# Side-chain changes at a nanobody interface with a glycosyltransferase-like protein

A helical valine, its side chain and backbone both engaged by the starting nanobody, marked the site on the target, a glycosyltransferase 2-like domain-containing protein from Bacteroidota. All structures, and all gains, losses and neutral effects, were computed rather than measured.

Target: MNKPTVSNITTSLIISTYNRSDALELCVKSVLRQSFLPDEIIIADDGSKEDTRKLIHQLAVSSVVPIIHVWHEDLGFRLASIRNRAIAKASKEYIIQIDGDIVLHKDFVKDHIRFAQKGSFVTGSRVLIKEALTKKC

Starting nanobody: QVQLQESGGGLVQAGGSLRLSCAASGTTFIIVYTGWYRQAPGKERELVAGISRKGPTRYADSVKSRFTISRDNAKNTVYLQMNSLKPEDTAVYYCAAIGIYDDGDDYWGQGTQVTVSS

A model of the two together, with the target as the first chain:
């Protein structure tokens, strides 16, 4: 009999963002405080300016989880394109996508992995999840 | 572009110690995270330990307190000190480096075998 646990599923957490570095910082910090950490964080960046790049670098050099910045030149709203590039970069069994302007509760990742392990099927390797927006200003 | 070379693997008796080395060469300044992974026969590759450029570390629960990851910036080398080794630690150990930008992708070494006999 198999005894799946939360620690047996590897996860990629994709965060979409565009020119909202203050929101992105809070979002990433909430991911880094998760009770069950994702195995990688991928920032799907729809063409943000330099302050966002600098923020992501600062977070990445201090992060216990790899943070990968996927960026393309700002040629208008092309969120689907940058998300597809982030999914192609993702290398783990379970993919979670969130917007970069939400703050996650501490068990968000754990709850998702637990739900997936209860025999639910997800076609493909992708689950799109949006939380109610909670901003901290 | 980054090349990684692992060394330090081998055969050791249970309870013994080994130190693995991951020497990086090339454009090493793009590396922001380095990890040790392992894969035993018939099993999936798993994270053992990771270290970010500024020092924070992470360990798999199965190796916590027995293994220590560290970095020597002067040598561009990341180490894995493996103490109190058990037969279940037997695996090929891989070093991997993660770049911040998508043009650099993940970089992997070729692996080094660690075998722990009872």
């Amino acid at each position: 009999m198999n005894k799946p646990t939360v620690s047996n599923i590897t996860t990629s957490l994709i965060i979409s963002t565009y020119n909202r570095s203050d929101a992105l910082e809070l979002c990433v910090k909430s991911v880094l405080r998760q009770s069950f950490l994702p195995d990688e964080i991928i920032i799907a960046d729809d063409g943000s300016k330099e302050d966002t790049r600098k923020l992501i670098h600062q977070l990445a050099v201090s992060s216990v989880v790899p943070i990968i910045h996927v960026w393309h030149e700002d040629l208008g709203f092309r969120l689907a394109s940058i998300r597809n590039r982030a999914i192609a970069k993702a290398s783990k069994e379970y993919i979670i996508q969130i917007d970069g302007d939400i703050v996650l509760h501490k068990d968000f990742v754990k709850d998702h992995i637990r739900f997936a392990q209860k025999g639910s099927f997800v076609t493909g390797s992708r689950v799109l999840i949006k939380e109610a927006l909670t901003k901290k200003c | 572009q980054v090349q990684l070379q692992e060394s330090g693997g081998g055969l050791v008796q249970a309870g013994g110690s080994l130190r693995l080395s991951c020497a990086a060469s090339g454009t090493t300044f793009i590396i922001v995270y380095t990890g040790w992974y392992r894969q035993a026969p018939g099993k999936e590759r798993e994270l053992v330990a990771g270290i970010s450029r500024k020092g924070p570390t992470r360990y798999a629960d199965s190796v916590k307190s027995r293994f220590t990851i560290s970095r020597d910036n002067a040598k561009n080398t990341v180490y894995l000190q493996m103490n109190s080794l058990k037969p279940e630690d037997t695996a090929v150990y891989y070093c991997a480096a993660i770049g911040i930008y998508d043009d650099g992708d993940d970089y992997w070494g070729q692996g080094t075998q660690v075998t722990v006999s009872s």

Numbering runs sequentially along each chain and follows no antibody scheme. Every change was made in the binder, starting from the incumbent, the best design up to that point.

## CDR2 and the charged end of CDR3

Trial 1 introduced Ser52Thr + Arg58Phe. In CDR2, Ser52 had hydrogen-bonded to the backbone of target Val61 and rested on Ser62, while Arg58 lay against target Leu37 and Val64. The variant was predicted to be a much weaker binder. It could not be placed reliably, so contacts offered no explanation.

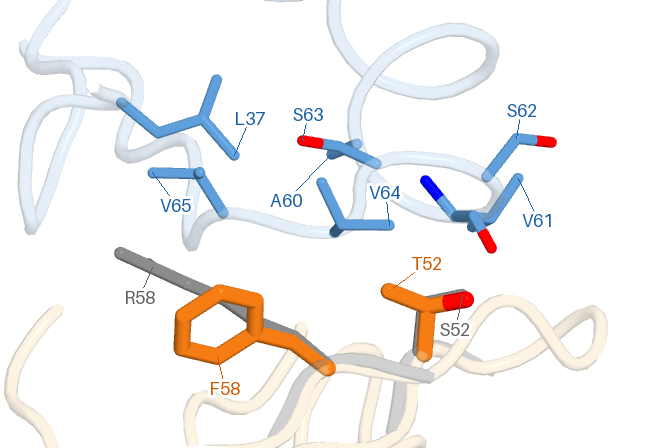
Ser52Thr + Arg58Phe on the earlier pose near target Leu37, Val61 and Val64, with old side chains gray, new ones orange and target residues blue. Throughout, dashed lines are the polar contacts of just the one model drawn; a bond that most other predictions lack is treated as absent in the text.

Trial 2, Ser52Leu + Asp106Phe, replaced the same serine and a CDR3 aspartate without steady target contact. The pair made modelled binding far worse, and no dependable pose emerged. Loss of the small serine's hydroxyl may have contributed.

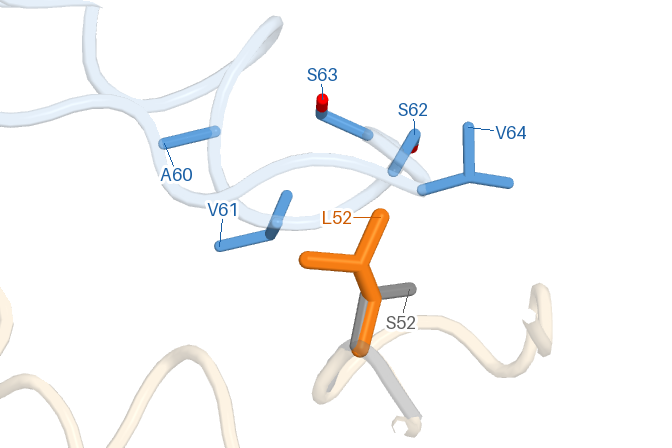
Ser52Leu on the earlier pose, beside target Val61 and Ser62.

Trial 3 made the single change Asp105Asn, at a CDR3 residue salt-bridged to target Lys89. Predicted binding deteriorated sharply, leaving the pose uncertain. Since asparagine has a similar size but no charge, the starting design probably relied on that ion pair.

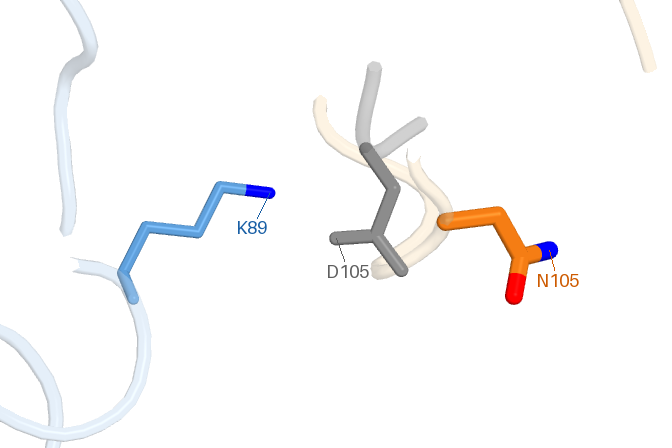
Asp105Asn on the earlier pose, beside target Lys89.

Trial 4 tested Pro56Ala, where the CDR2 proline had leaned on target Ser62. The complex was predicted to form more readily, and the variant became the incumbent. Ala56 only grazed target Ser62, Ser63 and Val64, and binder Arg53 lost its hydrogen bond to target His57. Contacts did not explain the gain; removing proline's backbone constraint may have relaxed the loop.

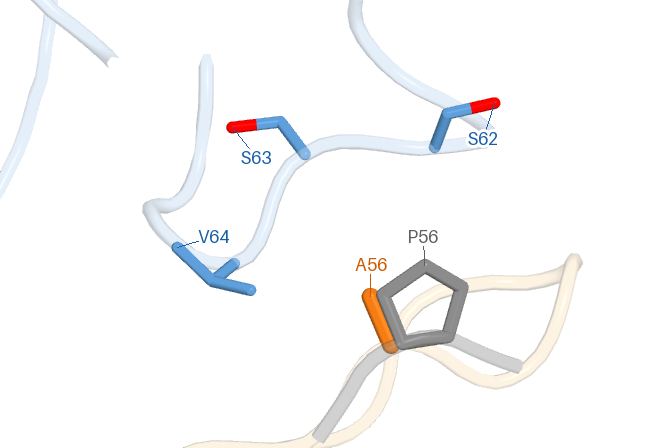
Pro56Ala with target Ser62, Ser63 and Val64.

## The target helix and neighbouring strands

Trial 5 combined Val32Thr + Asp106Arg. Val32 in CDR1 had touched target Ala60 and Val61, and Asp106 by now formed a salt bridge with target Lys89. The changes raised predicted affinity, and both were carried forward. Thr32 kept the same partners, while Arg106 paired with target Glu40 and hydrogen-bonded to Ser91 and the Lys89 backbone. Arginine's reach and hydrogen-bond donors plausibly helped, although neither change was tested alone.

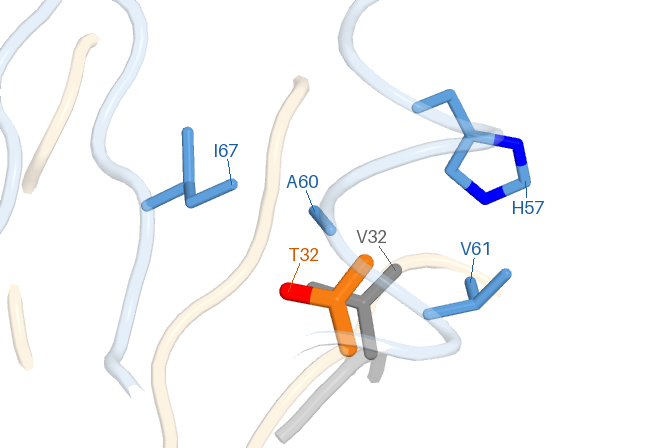
Val32Thr with target His57, Ala60, Val61 and Ile67.

Trial 6 introduced Ile100Val + Gly104Ser into CDR3. Ile100 had contacted target His57, and Gly104 had brushed target Ile68, His69 and Lys89. The variant was the stronger predicted binder and became the incumbent. Val100 met target Ala60 and made a main-chain hydrogen bond with His69, while the Ser104 backbone bonded to target Lys89. Better seating along the strand may have outweighed a new close approach between the positive charges of binder Arg106 and target Lys89.

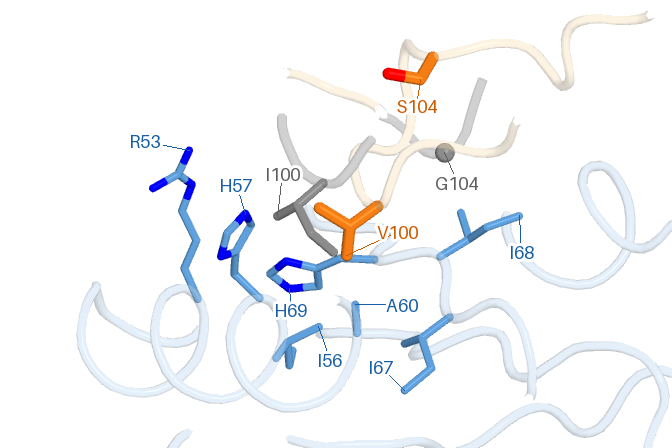
Ile100Val + Gly104Ser with target His57, Ala60, Ile68 and His69.

Trial 7 tested Ser52Arg + Ala56Asp, at the serine bonded to target Val61 and the alanine skimming target Ser62 and Val64. These made computed binding much worse, with no trustworthy pose. A long, charged arginine may have been hard to accommodate so near the target backbone.

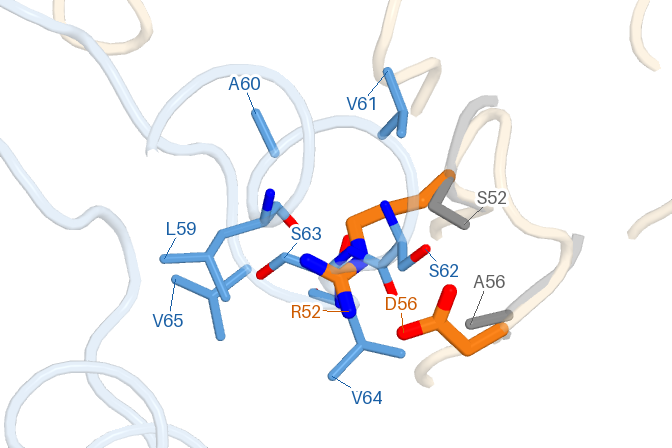
Ser52Arg + Ala56Asp on the earlier pose, near target Val61, Ser62 and Val64.

Trial 8 combined Ile98Phe + Asp102Trp in CDR3. Ile98 had rested on target Pro66 and Ile68. Asp102 had paired with target Arg85, touched Val70 and bonded through its backbone to His69 and Lys89. Predicted binding stayed about where it was, and the incumbent remained. Phe98 kept the same partners, whereas Trp102 lay against target Glu50, Arg53, His69 and Trp71, and binder Ser104 took over main-chain pairing with His69. New aromatic packing perhaps offset the lost polar contacts.

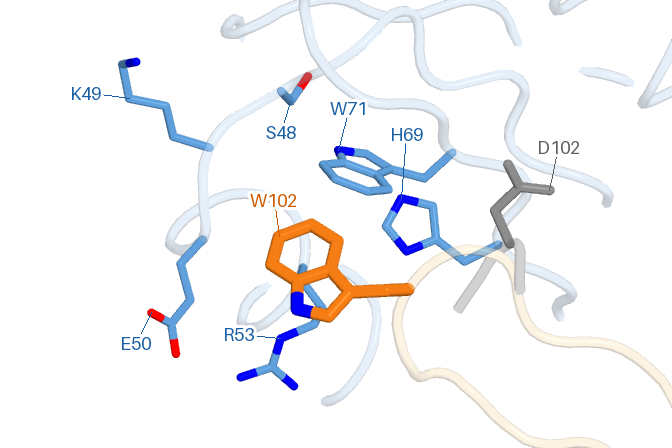
Asp102Trp near target Glu50, Arg53, His69 and Trp71, with the old binder laid onto the new pose.

## The hydrophobic loop and its flanks

Trial 9 introduced Thr32Val + Arg58Gln. Thr32 had touched target Ala60 and Val61; Arg58 had lain on target Leu37 and Val64 and bonded to the Pro38 backbone. The complex was expected to form less readily. Val32 kept its partners, but Gln58 engaged only target Val64, through packing and a hydrogen bond to its backbone. Elsewhere, Val100 lost target Ala60 and His69, and Tyr101 lost its hydrogen bond to target Arg53. Glutamine's shorter reach was one plausible cause.

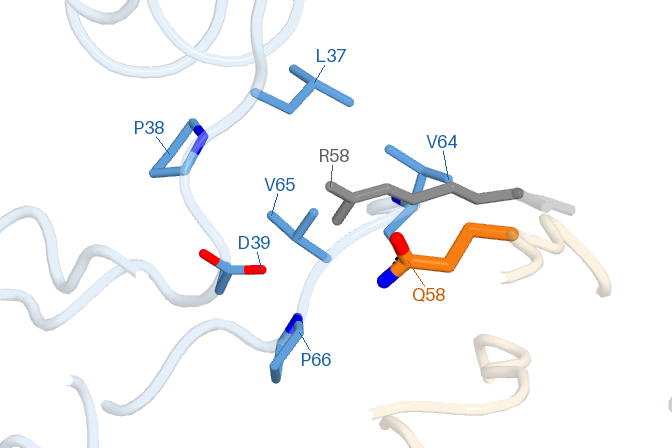
Arg58Gln with target Leu37, Pro38 and Val64.

Trial 10, Val100Tyr + Asp102Glu, altered residues that had paired with the target His69 backbone and contacted target Ala60 and Arg85, respectively. Predicted affinity stayed near baseline, and neither change was kept. Tyr100 spread across target Arg53, Ile56, His57 and His69, while Glu102 held only a backbone hydrogen bond to target Arg53. Broader packing and a restored bridge from binder Asp105 to target Lys89 may have compensated for losing Arg85.

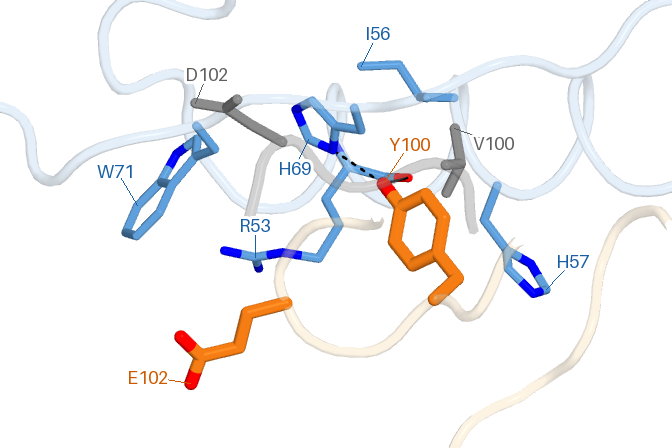
Val100Tyr + Asp102Glu near target Arg53, Ile56, His57 and His69, with the old binder laid onto the new pose.

Trial 11 tested Thr32Met + Arg58Trp, at positions that had faced target Ala60 and Val61, and target Leu37, Pro38 and Val64, respectively. The variant was by far the weaker predicted binder. Its placement was unresolved, so crowding by the bulkier side chains remained conjecture.

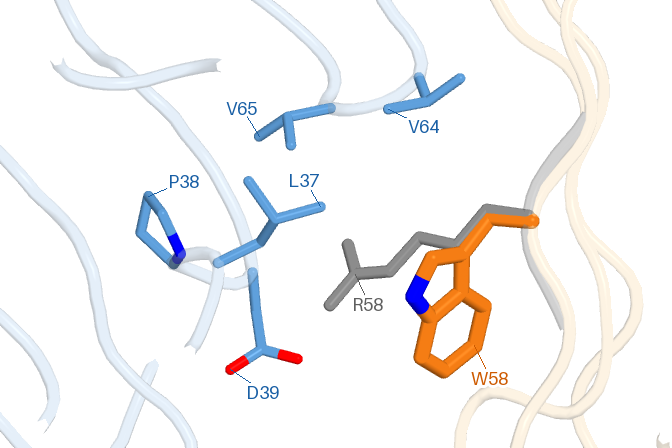
Arg58Trp on the earlier pose, near target Leu37, Pro38 and Val64.

Trial 12 combined Tyr33Leu + Lys54Trp. Tyr33 in CDR1 had covered target Val64, Val65 and Pro66, while Lys54 in CDR2 had packed against target Val61 and paired with its backbone. The changes made modelled binding far worse. With no reliable pose, the loss could not be traced to particular contacts.

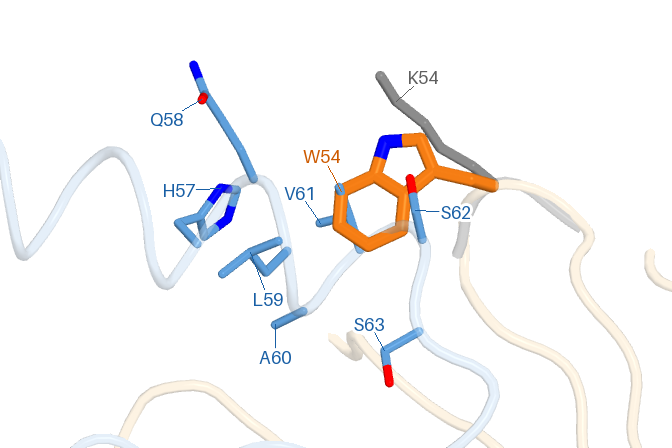
Lys54Trp on the earlier pose, near target His57, Val61 and Ser62.

Trial 13 introduced Arg58Phe + Gly99Ile. Arg58 had spanned target Leu37, Pro38 and Val64, and Gly99 had lightly touched target Ile67 and Ile68. Predicted binding worsened. In a shifted pose, Phe58 merely grazed target Val64, Ile99 found no steady partner, and CDR3 lost the same contacts as in trial 9. Phenylalanine's inability to replace arginine's hydrogen bond, or added bulk at position 99, may have been responsible.

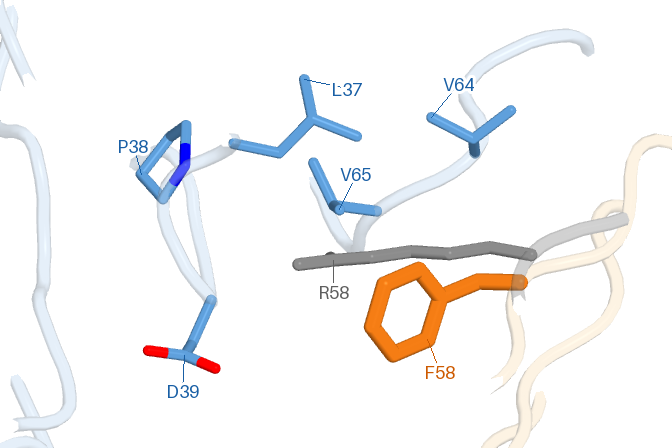
Arg58Phe with target Leu37, Pro38 and Val64.

## The strand face and adjoining contacts

Trial 14 tested Thr32Ile + Arg106Met. Thr32 had sat on target Ala60 and Val61, and Arg106 had engaged target Glu40 and the Lys89 backbone. The complex was predicted to form much less readily. Ile32 retained only target Val61, Met106 settled on target Pro66, and the CDR3 losses of trial 9 recurred, although binder Asp105 regained target Lys89. Losing arginine's polar contacts probably contributed.

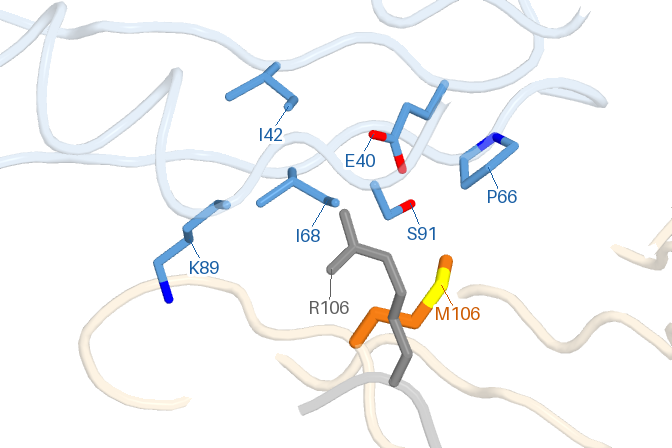
Arg106Met with target Glu40, Pro66 and Lys89.

Trial 15 combined Val100Pro + Tyr101Phe. Val100 had contacted target Ala60 and His69, and Tyr101 had both packed against and hydrogen-bonded to target Arg53. Computed affinity held near baseline, and the incumbent stayed. Pro100 preserved the main-chain bond to target His69, and Phe101 rested on target Arg53 and His57. The tyrosine hydroxyl thus appeared dispensable in this setting.

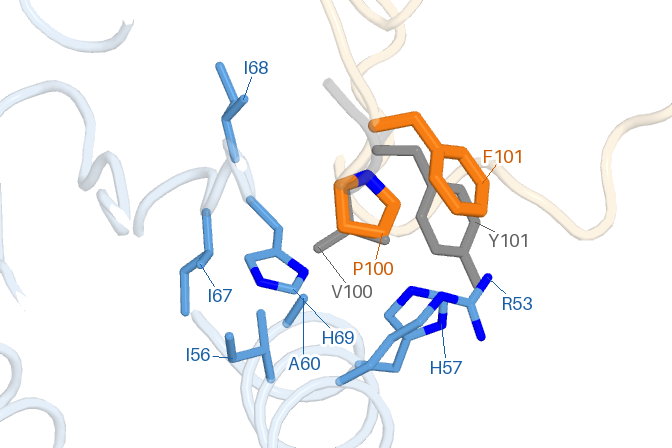
Val100Pro + Tyr101Phe with target Arg53, His57, Ala60 and His69.

Trial 16 introduced Ala56Val + Val100Asn, at the alanine skimming target Ser62 and Val64 and the valine contacting target Ala60 and His69. The variant was predicted to be neither appreciably stronger nor weaker, and was not retained. Val56 met the same partners more fully, Asn100 had no steady contact, and Ser104 paired with the target His69 backbone. These gains and losses may have cancelled.

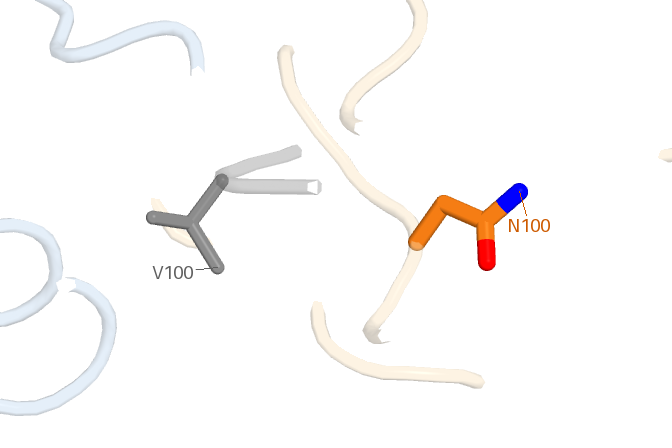
Val100Asn with the old binder laid onto the new pose and no target residue near enough to draw.

Trial 17 tested Tyr33Leu + Asp102Tyr. Tyr33 had covered target Val64 through Pro66, and Asp102 had engaged target His69, Val70, Arg85 and Lys89. The pair made predicted binding worse. Leu33 kept its partners, but Tyr102 only brushed target Arg53, and the CDR3 losses of trial 9 reappeared. Unlike trials 8 and 10, this variant seemingly gained too little packing to replace the aspartate's contacts, though the smaller Leu33 may also have mattered.

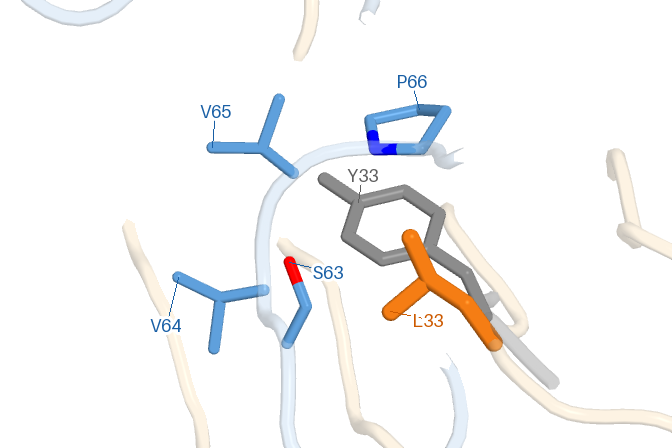
Tyr33Leu with target Val64, Val65 and Pro66.

## The interface as a whole

The best design came from trial 6 and carried Val32Thr + Pro56Ala + Ile100Val + Gly104Ser + Asp106Arg. It was predicted to bind far better than the starting nanobody, with a confidently modelled interface.

Final nanobody: QVQLQESGGGLVQAGGSLRLSCAASGTTFIITYTGWYRQAPGKERELVAGISRKGATRYADSVKSRFTISRDNAKNTVYLQMNSLKPEDTAVYYCAAIGVYDDSDRYWGQGTQVTVSS

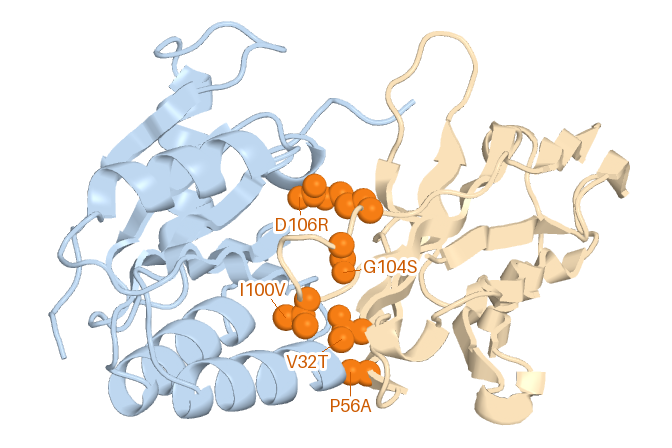
The final complex, with the target pale blue, the binder pale orange and side chains differing from the start as orange spheres.

Around target Val61, the predictions favored compact binder residues, Thr32 and the hydrogen-bonding Ser52, supported by main-chain bonds from binder positions 53 and 54. The target's hydrophobic loop suited Tyr33, beside an Arg58 long enough to reach the target Pro38 backbone. Alanine was preferred to proline at binder position 56, the only gain isolated to a single change.

In CDR3, the predictions favored a hydrophobic residue at 98, main-chain pairing with target His69, and complementary charges: Arg106 facing target Glu40, and Asp102 facing target Arg85 unless new packing compensated. Position 100 tolerated varied side chains. The predictions argued against neutralizing Asp105, at least in the starting design, and against replacing Ser52, Tyr33, Arg58 or Arg106 or enlarging residues 32, 54 or 99, although those latter warnings rested on paired changes.